# A helical minibinder for calmodulin

Target, calmodulin from Hexamita inflata: MGGNASNKKEMDIIFKSFDYDKSGMIDRLEIAKYMKINYPKFPLQVVDLFIMLADKDGNGEIDKKEFADFYKVVQASVATEMDLINIVYTATSVSEGSENITNTRMVKVLKCFGIIVTKEQLKYKTFNKFQFLKEVEQFFE

Starting binder, 66 residues: MKKKSLLKLVKRMKKKGYSDYFILAYLFLVFLIVVVRAENGDEEAKEILEFVIKLMKKYFEEIEKQ

A model of the two together, with the target as the first chain:
């Protein structure tokens, strides 16, 4: 007997709140619209980070399964008080299906932190966890 | 997650040099975790949700000043 029934209900309710047109997909604008009701100048960089972490296919939209997978990672990460950089690594690793993050994905991650680089400017073609954390942390110094 | 634990983590992130954008992003993730439970009457989740919304307003306003 599974113990995740309430999590699935909560995820369903949140997903439906974002999915205004009932397409079964949520995108950047739908999330931004939801947040603008309460926060008129909500920074889209936060939404972009969420999309990047949840969107396994890279199509800019999040289906219900992608959202559920992301929600599960975030819930576990918050419960263990994992900081943001570690949450970002964990979600990215799950989305890629690999502990090693491609430099293509790293460019997208850094863009969400406001850092614009090309793949050719990055030291590694793939980043293990240690390399990922060090790369991202250097921009907080 | 308790309110005290959230404050401690936010303070740690500030000490590490996390920008207001990153702190706001983290608060959004916490919002996602608690919003339905709070709406359904979980009193601990209600306290967290109210506190998170207050903090999000704070960091959003700081971002607007930049």
């Amino acid at each position: 007997m599974g113990g995740n029934a309430s999590n699935k209900k909560e995820m369903d309710i949140i997903f439906k709140s974002f999915d205004y047109d009932k397409s079964g997909m949520i995108d950047r604008l739908e999330i931004a619209k939801y947040m603008k009701i309460n926060y008129p100048k909500f920074p889209l960089q936060v939404v972009d980070l969420f999309i990047m972490l949840a969107d396994k296919d890279g199509n800019g939209e999040i289906d219900k399964k992608e959202f559920a997978d992301f929600y599960k990672v975030v819930q576990a990460s918050v419960a263990t008080e994992m900081d943001l950089i570690n949450i970002v690594y964990t979600a990215t690793s799950v989305s890629e299906g690999s502990e090693n993050i491609t430099n293509t994905r790293m460019v997208k991650v850094l863009k969400c932190f406001g850092i614009i680089v090309t793949k050719e400017q990055l030291k590694y073609k793939t980043f293990n966890k240690f390399q990922f954390l060090k790369e991202v942390e250097q921009f907080f110094e | 997650m308790k309110k005290k634990s959230l404050l401690k983590l936010v303070k740690r992130m500030k000490k590490k040099g996390y920008s207001d954008y990153f702190i706001l992003a983290y608060l959004f993730l916490v919002f996602l975790i608690v919003v339905v439970r709070a709406e359904n009457g979980d009193e601990e989740a209600k306290e967290i949700l109210e506190f998170v919304i207050k903090l999000m307003k704070k960091y959003f306003e700081e971002i607007e000043k930049q």

The site is a largely hydrophobic surface that includes target Phe18, Phe42, Val46, Phe50, Phe70 and Val74. Two target loops flank it, one bearing Tyr39 and Lys41, the other the acidic Glu81 and Asp83. The binder lays helix 2 along the hydrophobic surface, with helix 1 beside the acidic loop and helix 3 beside the Tyr39 loop.

All structures and outcomes here are computed, so experiments might show something different. Each round is compared with the baseline, the best design so far.

## Round 1: Glu64→Leu

Glu64→Leu is disfavored by the calculation. The glutamate, near the end of helix 3, lies against target Lys41. Leucine removes a complementary charge, but the variant cannot be placed reliably on the target, so this explanation is tentative.

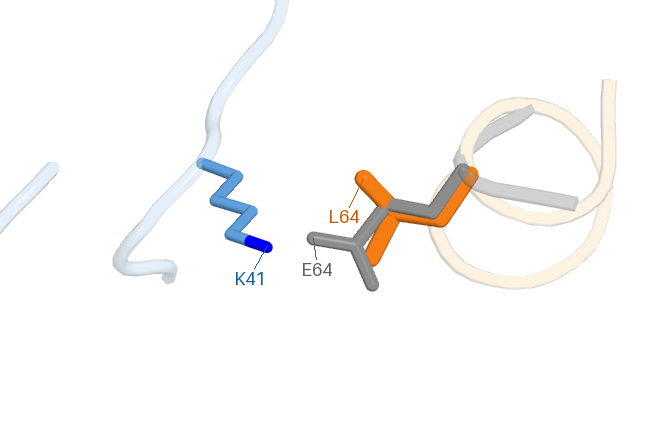
Glu64→Leu laid onto the earlier pose beside target Lys41, with the old side chain gray, the new one orange and target residues blue. Dashes in these pictures mark polar contacts in a single prediction; the text goes by what most predictions agree on, which may be fewer bonds.

## Round 2: Leu32→Phe

Leu32→Phe leaves the prediction about level, and leucine stays. In helix 2, it meets target Phe18 and Phe50. The ring keeps Phe50 and trades Phe18 for Phe67, Phe70 and Tyr71, while binder Tyr26 loses target Ile87. This aromatic cluster seems to accept extra bulk without rewarding it.

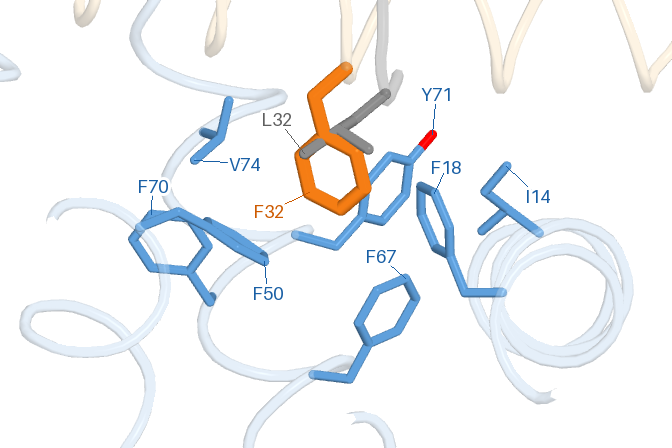
Leu32→Phe among target Phe18, Phe50, Phe67, Phe70 and Tyr71.

## Round 3: Phe22→Trp + Leu29→Tyr

The variant with Phe22→Trp + Leu29→Tyr is expected to be a weaker binder. In baseline helix 2, Phe22 contacts target Leu84, Phe113 and Phe140, and Leu29 contacts target Phe70 and Val74. Larger side chains with polar groups may fit these nonpolar patches poorly, but no dependable complex emerges, and neither mutation can be blamed alone.

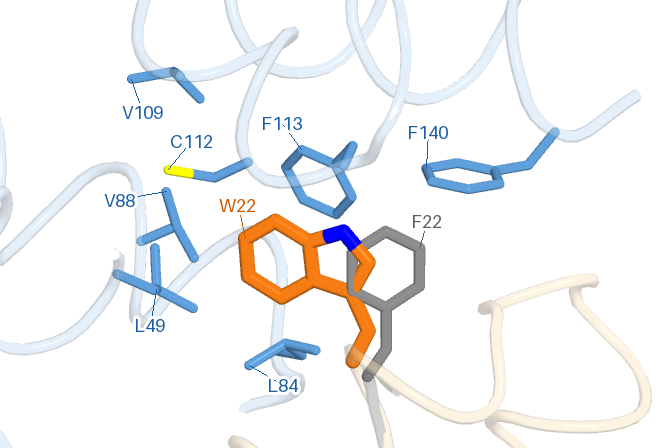
Phe22→Trp with target Leu84, Phe113, Phe140 and their neighbors.

## Round 4: Leu24→His

With Leu24→His, predicted binding is essentially unchanged, and the baseline stands. This helix 2 leucine rests on target Pro43 and Val46. Histidine keeps Pro43, leaves Val46 and hydrogen-bonds to target Tyr39, as does the backbone of binder Met56. The new polar bonds may only repay the lost hydrophobic contact.

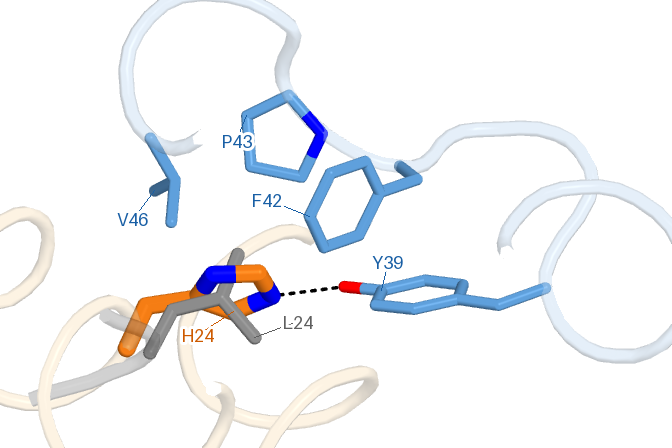
Leu24→His beside target Tyr39, Phe42, Pro43 and Val46.

## Round 5: Phe22→Met

Phe22→Met outperforms in silico and enters the baseline. Methionine meets the same target residues as the ring, Leu84, Phe113 and Phe140, so the contacts alone do not explain the gain. A flexible hydrophobic chain may settle among them more comfortably.

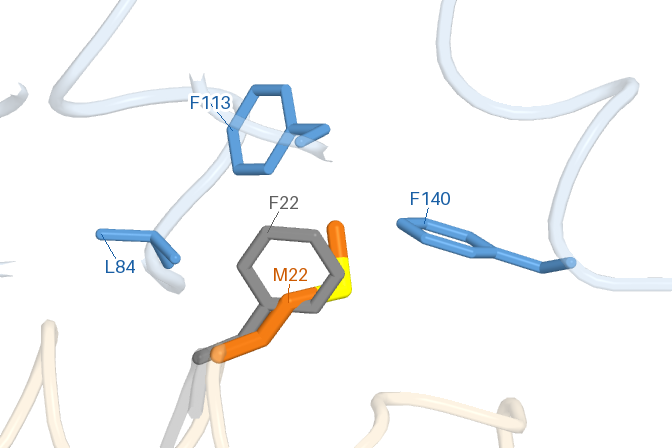
Phe22→Met against target Leu84, Phe113 and Phe140.

## Round 6: Met13→Asn

The modelled interaction gets weaker with Met13→Asn. Methionine extends from helix 1 to target Asp83, whereas asparagine only grazes Asp83 and Leu84, probably because it is shorter. A new hydrogen bond from binder Arg12 to the target Glu81 backbone does not compensate.

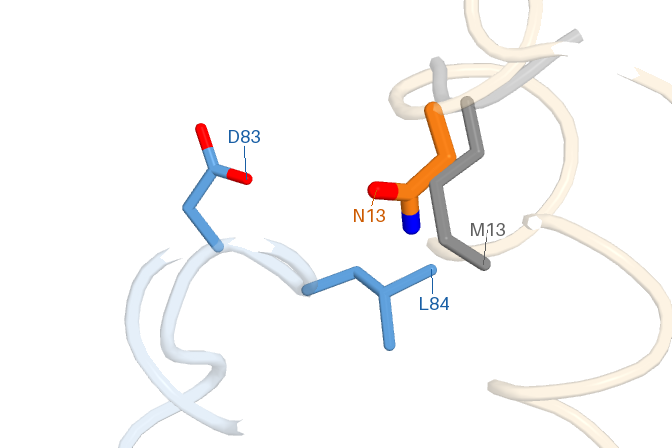
Met13→Asn near target Asp83 and Leu84.

## Round 7: Met13→Leu

Met13→Leu comes out behind in the prediction. Leucine holds no consistent target contact, and binder Tyr18 loses its packing against target Asp83 and Ile85, although binder Arg12 gains a salt bridge to target Glu81. Since leucine is also nonpolar, reach and shape appear to matter more here than hydrophobicity.

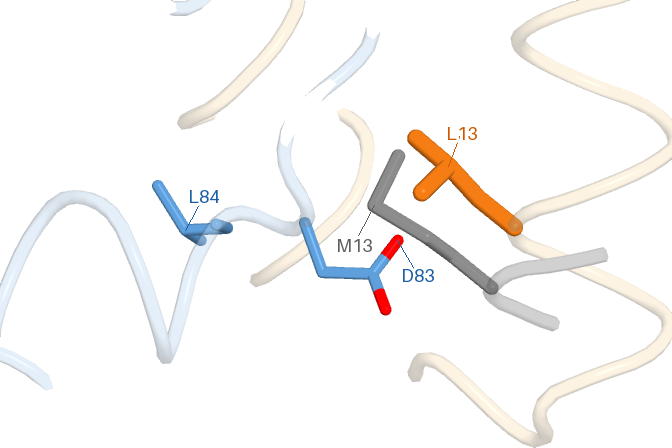
Met13→Leu near target Asp83 and Leu84.

## Round 8: Phe60→Ile

Phe60→Ile is strongly favored by the calculation and is carried forward. From helix 3, phenylalanine touches target Lys41, Phe42 and Pro43; isoleucine keeps the first two and exchanges Pro43 for Tyr39. Binder Tyr21 picks up target Pro43, and binder Glu64 gains contact with target Lys41. The smaller, branched side chain may seat the helix better against this loop.

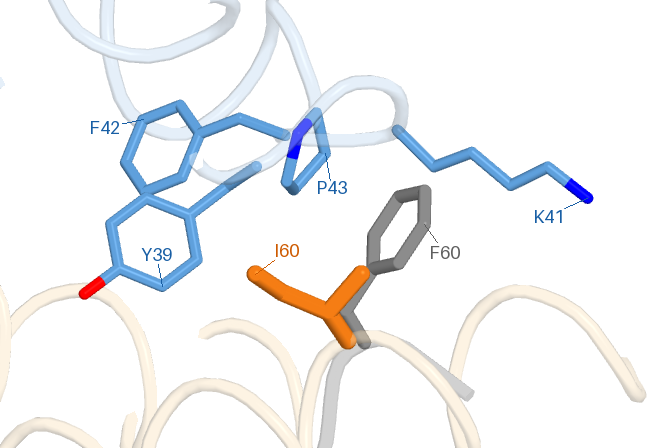
Phe60→Ile against target Tyr39, Lys41, Phe42 and Pro43.

## Round 9: Ile33→Lys + Glu64→Val

Ile33→Lys + Glu64→Val underperforms in silico by a wide margin. In helix 2, Ile33 nestles against target Tyr71, Val74 and Gln75. Lysine shifts to target Val78 and Ala79, with a hydrogen bond from its backbone to Gln75. Binder Val64 still touches target Lys41 but loses the salt bridge. Both the charge added near a nonpolar patch and the broken ion pair could contribute.

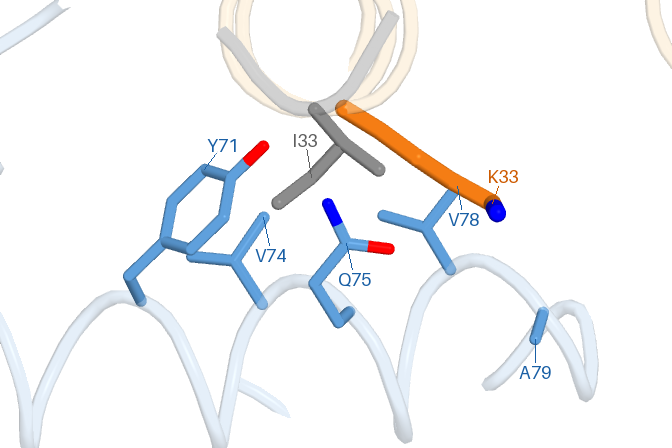
Ile33→Lys with target Tyr71, Val74, Gln75, Val78 and Ala79.

## Round 10: Met13→Gln

Met13→Gln roughly ties in the prediction, leaving the baseline as it is. Glutamine preserves methionine's contact with target Asp83 and adds a hydrogen bond to the target Leu84 backbone. A polar side chain thus seems acceptable here if it is long enough.

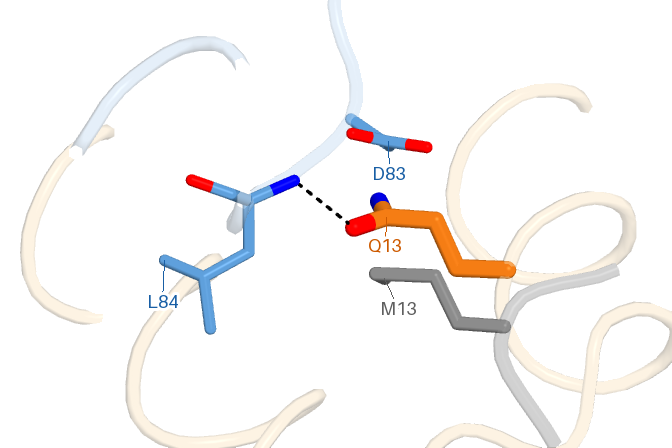
Met13→Gln beside target Asp83 and Leu84.

## Round 11: Ile53→Asn

The calculation is largely indifferent to Ile53→Asn, so the baseline holds. Isoleucine, in helix 3, only brushes target Tyr39, while asparagine hydrogen-bonds to it. The cost of taking the amide away from water may offset that bond.

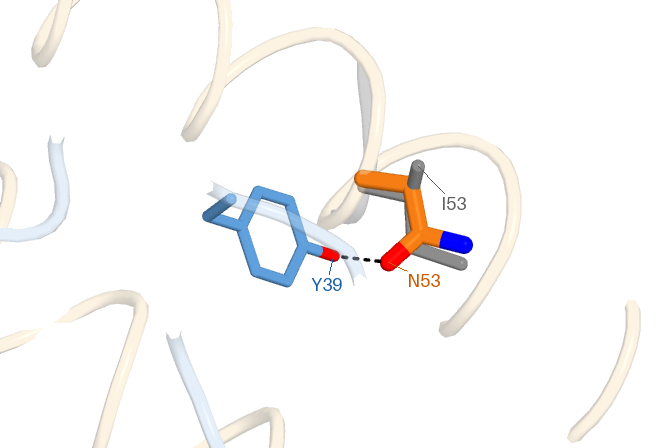
Ile53→Asn beside target Tyr39.

## Round 12: Leu9→Ile

Leu9→Ile makes little difference in silico and is not kept. This helix 1 position retains target Asp83 and adds Glu81, which binder Met1 loses. The swap between isomers appears merely to redistribute contact along the acidic loop.

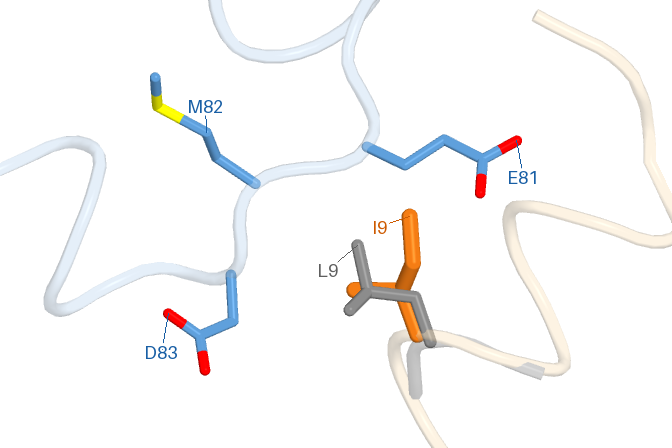
Leu9→Ile along target Glu81, Met82 and Asp83.

## Round 13: Tyr21→Asp + Ala25→Tyr

A much weaker binder is expected from Tyr21→Asp + Ala25→Tyr. Both sit in helix 2. Tyr21 covers target Pro43 and Gln45, whereas aspartate finds no lasting partner. Ala25 fits against target Val46 and Leu84; tyrosine also reaches Gln45, Leu49 and Phe113 and hydrogen-bonds to the target Cys112 backbone. Lost packing at 21, crowding at 25, or both may outweigh these additions.

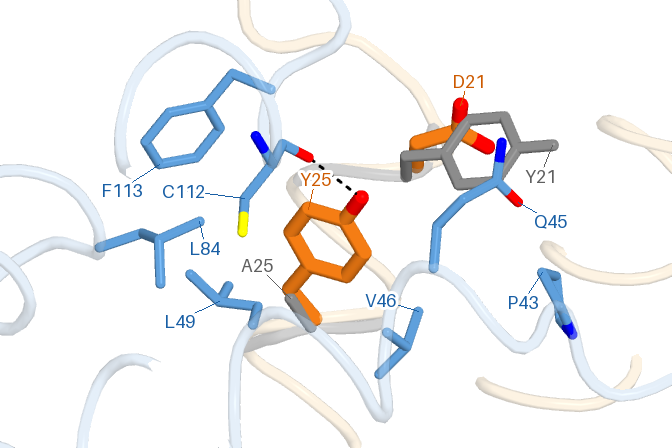
Tyr21→Asp + Ala25→Tyr with target Pro43, Gln45, Val46, Leu84 and their neighbors.

## Round 14: Met13→Gln + Ile53→Asn

Met13→Gln + Ile53→Asn comes out ahead in the prediction, and both join the baseline. Gln13 keeps target Asp83 and bonds to the Leu84 backbone, while Asn53 turns a glancing contact with target Tyr39 into a hydrogen bond. Binder Lys16 also gains a salt bridge to target Glu137. Each mutation was about neutral alone, so small benefits on the two flanks may be adding up.

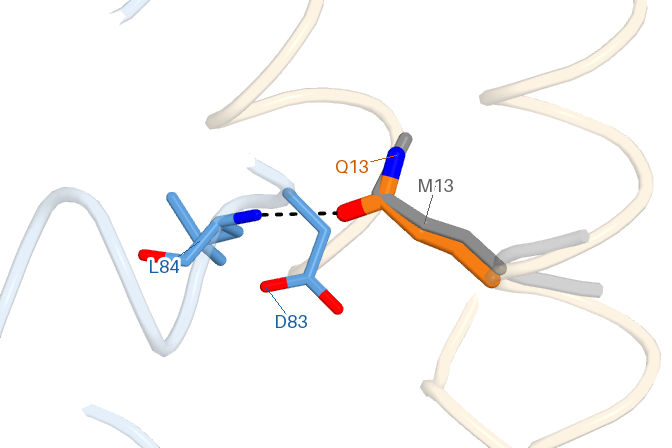
Met13→Gln in the double mutant, beside target Asp83 and Leu84.

## Round 15: Leu29→Phe + Lys58→Glu

The modelled interaction holds about steady with Leu29→Phe + Lys58→Glu, and neither is adopted. Phenylalanine keeps leucine's target partners Phe70, Val74 and Ile87 and adds Leu53 and Leu84, but binder Leu32 loses target Phe50, possibly an even trade. Position 58, in helix 3, makes no persistent target contact with either charge.

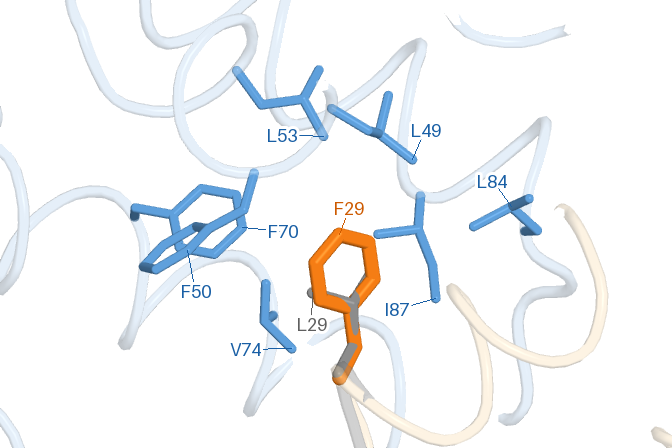
Leu29→Phe among target Leu53, Phe70, Val74, Leu84 and Ile87.

## Round 16: Ile33→Leu

Ile33→Leu performs on a par with the baseline in silico, and isoleucine remains. Leucine keeps target Tyr71, Val74 and Gln75 and takes over target Val78 from binder Val30. Either aliphatic shape seems to suit this patch.

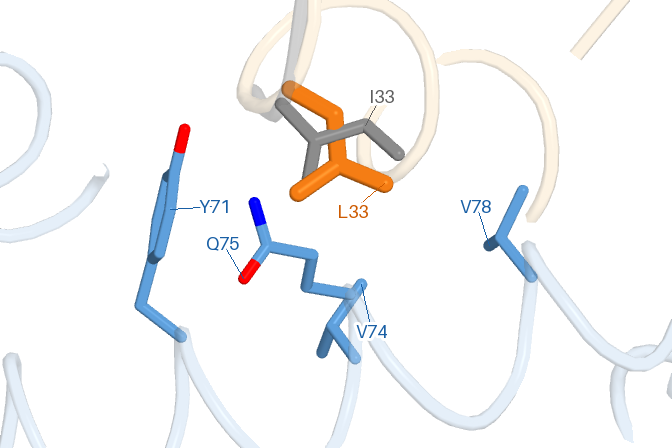
Ile33→Leu against target Tyr71, Val74, Gln75 and Val78.

## Round 17: Gln13→Ser

The calculation disfavors Gln13→Ser. Serine gives up both the contact with target Asp83 and the bond to the Leu84 backbone. Binder Lys16 also loses target Glu137, and binder Ala25 loses target Val46 and Leu84. As with asparagine and leucine, insufficient reach is a likely cause.

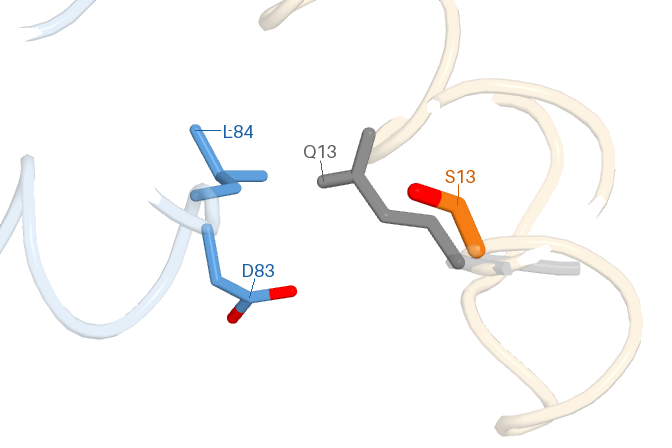
Gln13→Ser near target Asp83 and Leu84.

## The final design

The best design carries Met13→Gln + Phe22→Met + Ile53→Asn + Phe60→Ile. It is expected to be a far stronger binder than the start, and its interface is modelled with confidence.

Final sequence: MKKKSLLKLVKRQKKKGYSDYMILAYLFLVFLIVVVRAENGDEEAKEILEFVNKLMKKYIEEIEKQ

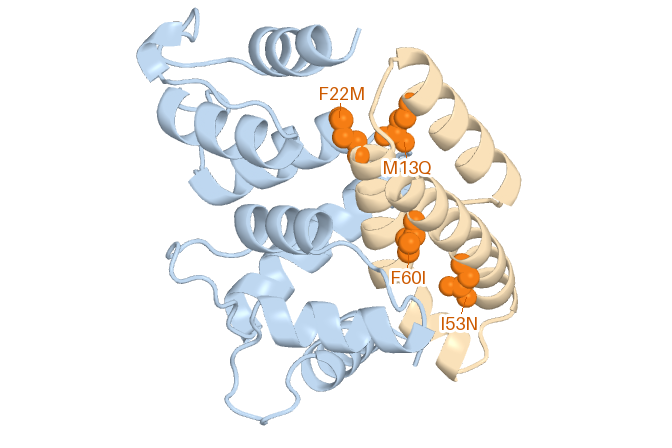
The final complex, with the target pale blue, the binder pale orange and the mutated side chains as orange spheres.

## What this target wants from a binder

The predictions favor a hydrophobic face on helix 2, where binder Met22, Ala25, Phe28, Leu29, Leu32 and Ile33 carry the center of the interface. Methionine is preferred to phenylalanine at 22, leucine or phenylalanine serves at 32, and isoleucine or leucine at 33. On helix 3, isoleucine in place of phenylalanine at 60 gives the largest predicted gain.

At the flanks, the calculation favors a long side chain at binder position 13, best as glutamine combined with Asn53, each supplying a hydrogen bond. The favored design also pairs binder Lys16 with target Asp83 and Glu137, and binder Glu64 with target Lys41.

The predictions argue against shorter side chains at 13 and leucine at 64. They also disfavor binder Trp22 with Tyr29, Lys33 with Val64, and Asp21 with Tyr25, though these are judged only as pairs. Extra bulk on helix 2 brings no predicted gain in any variant tried, even where it reaches more of the target.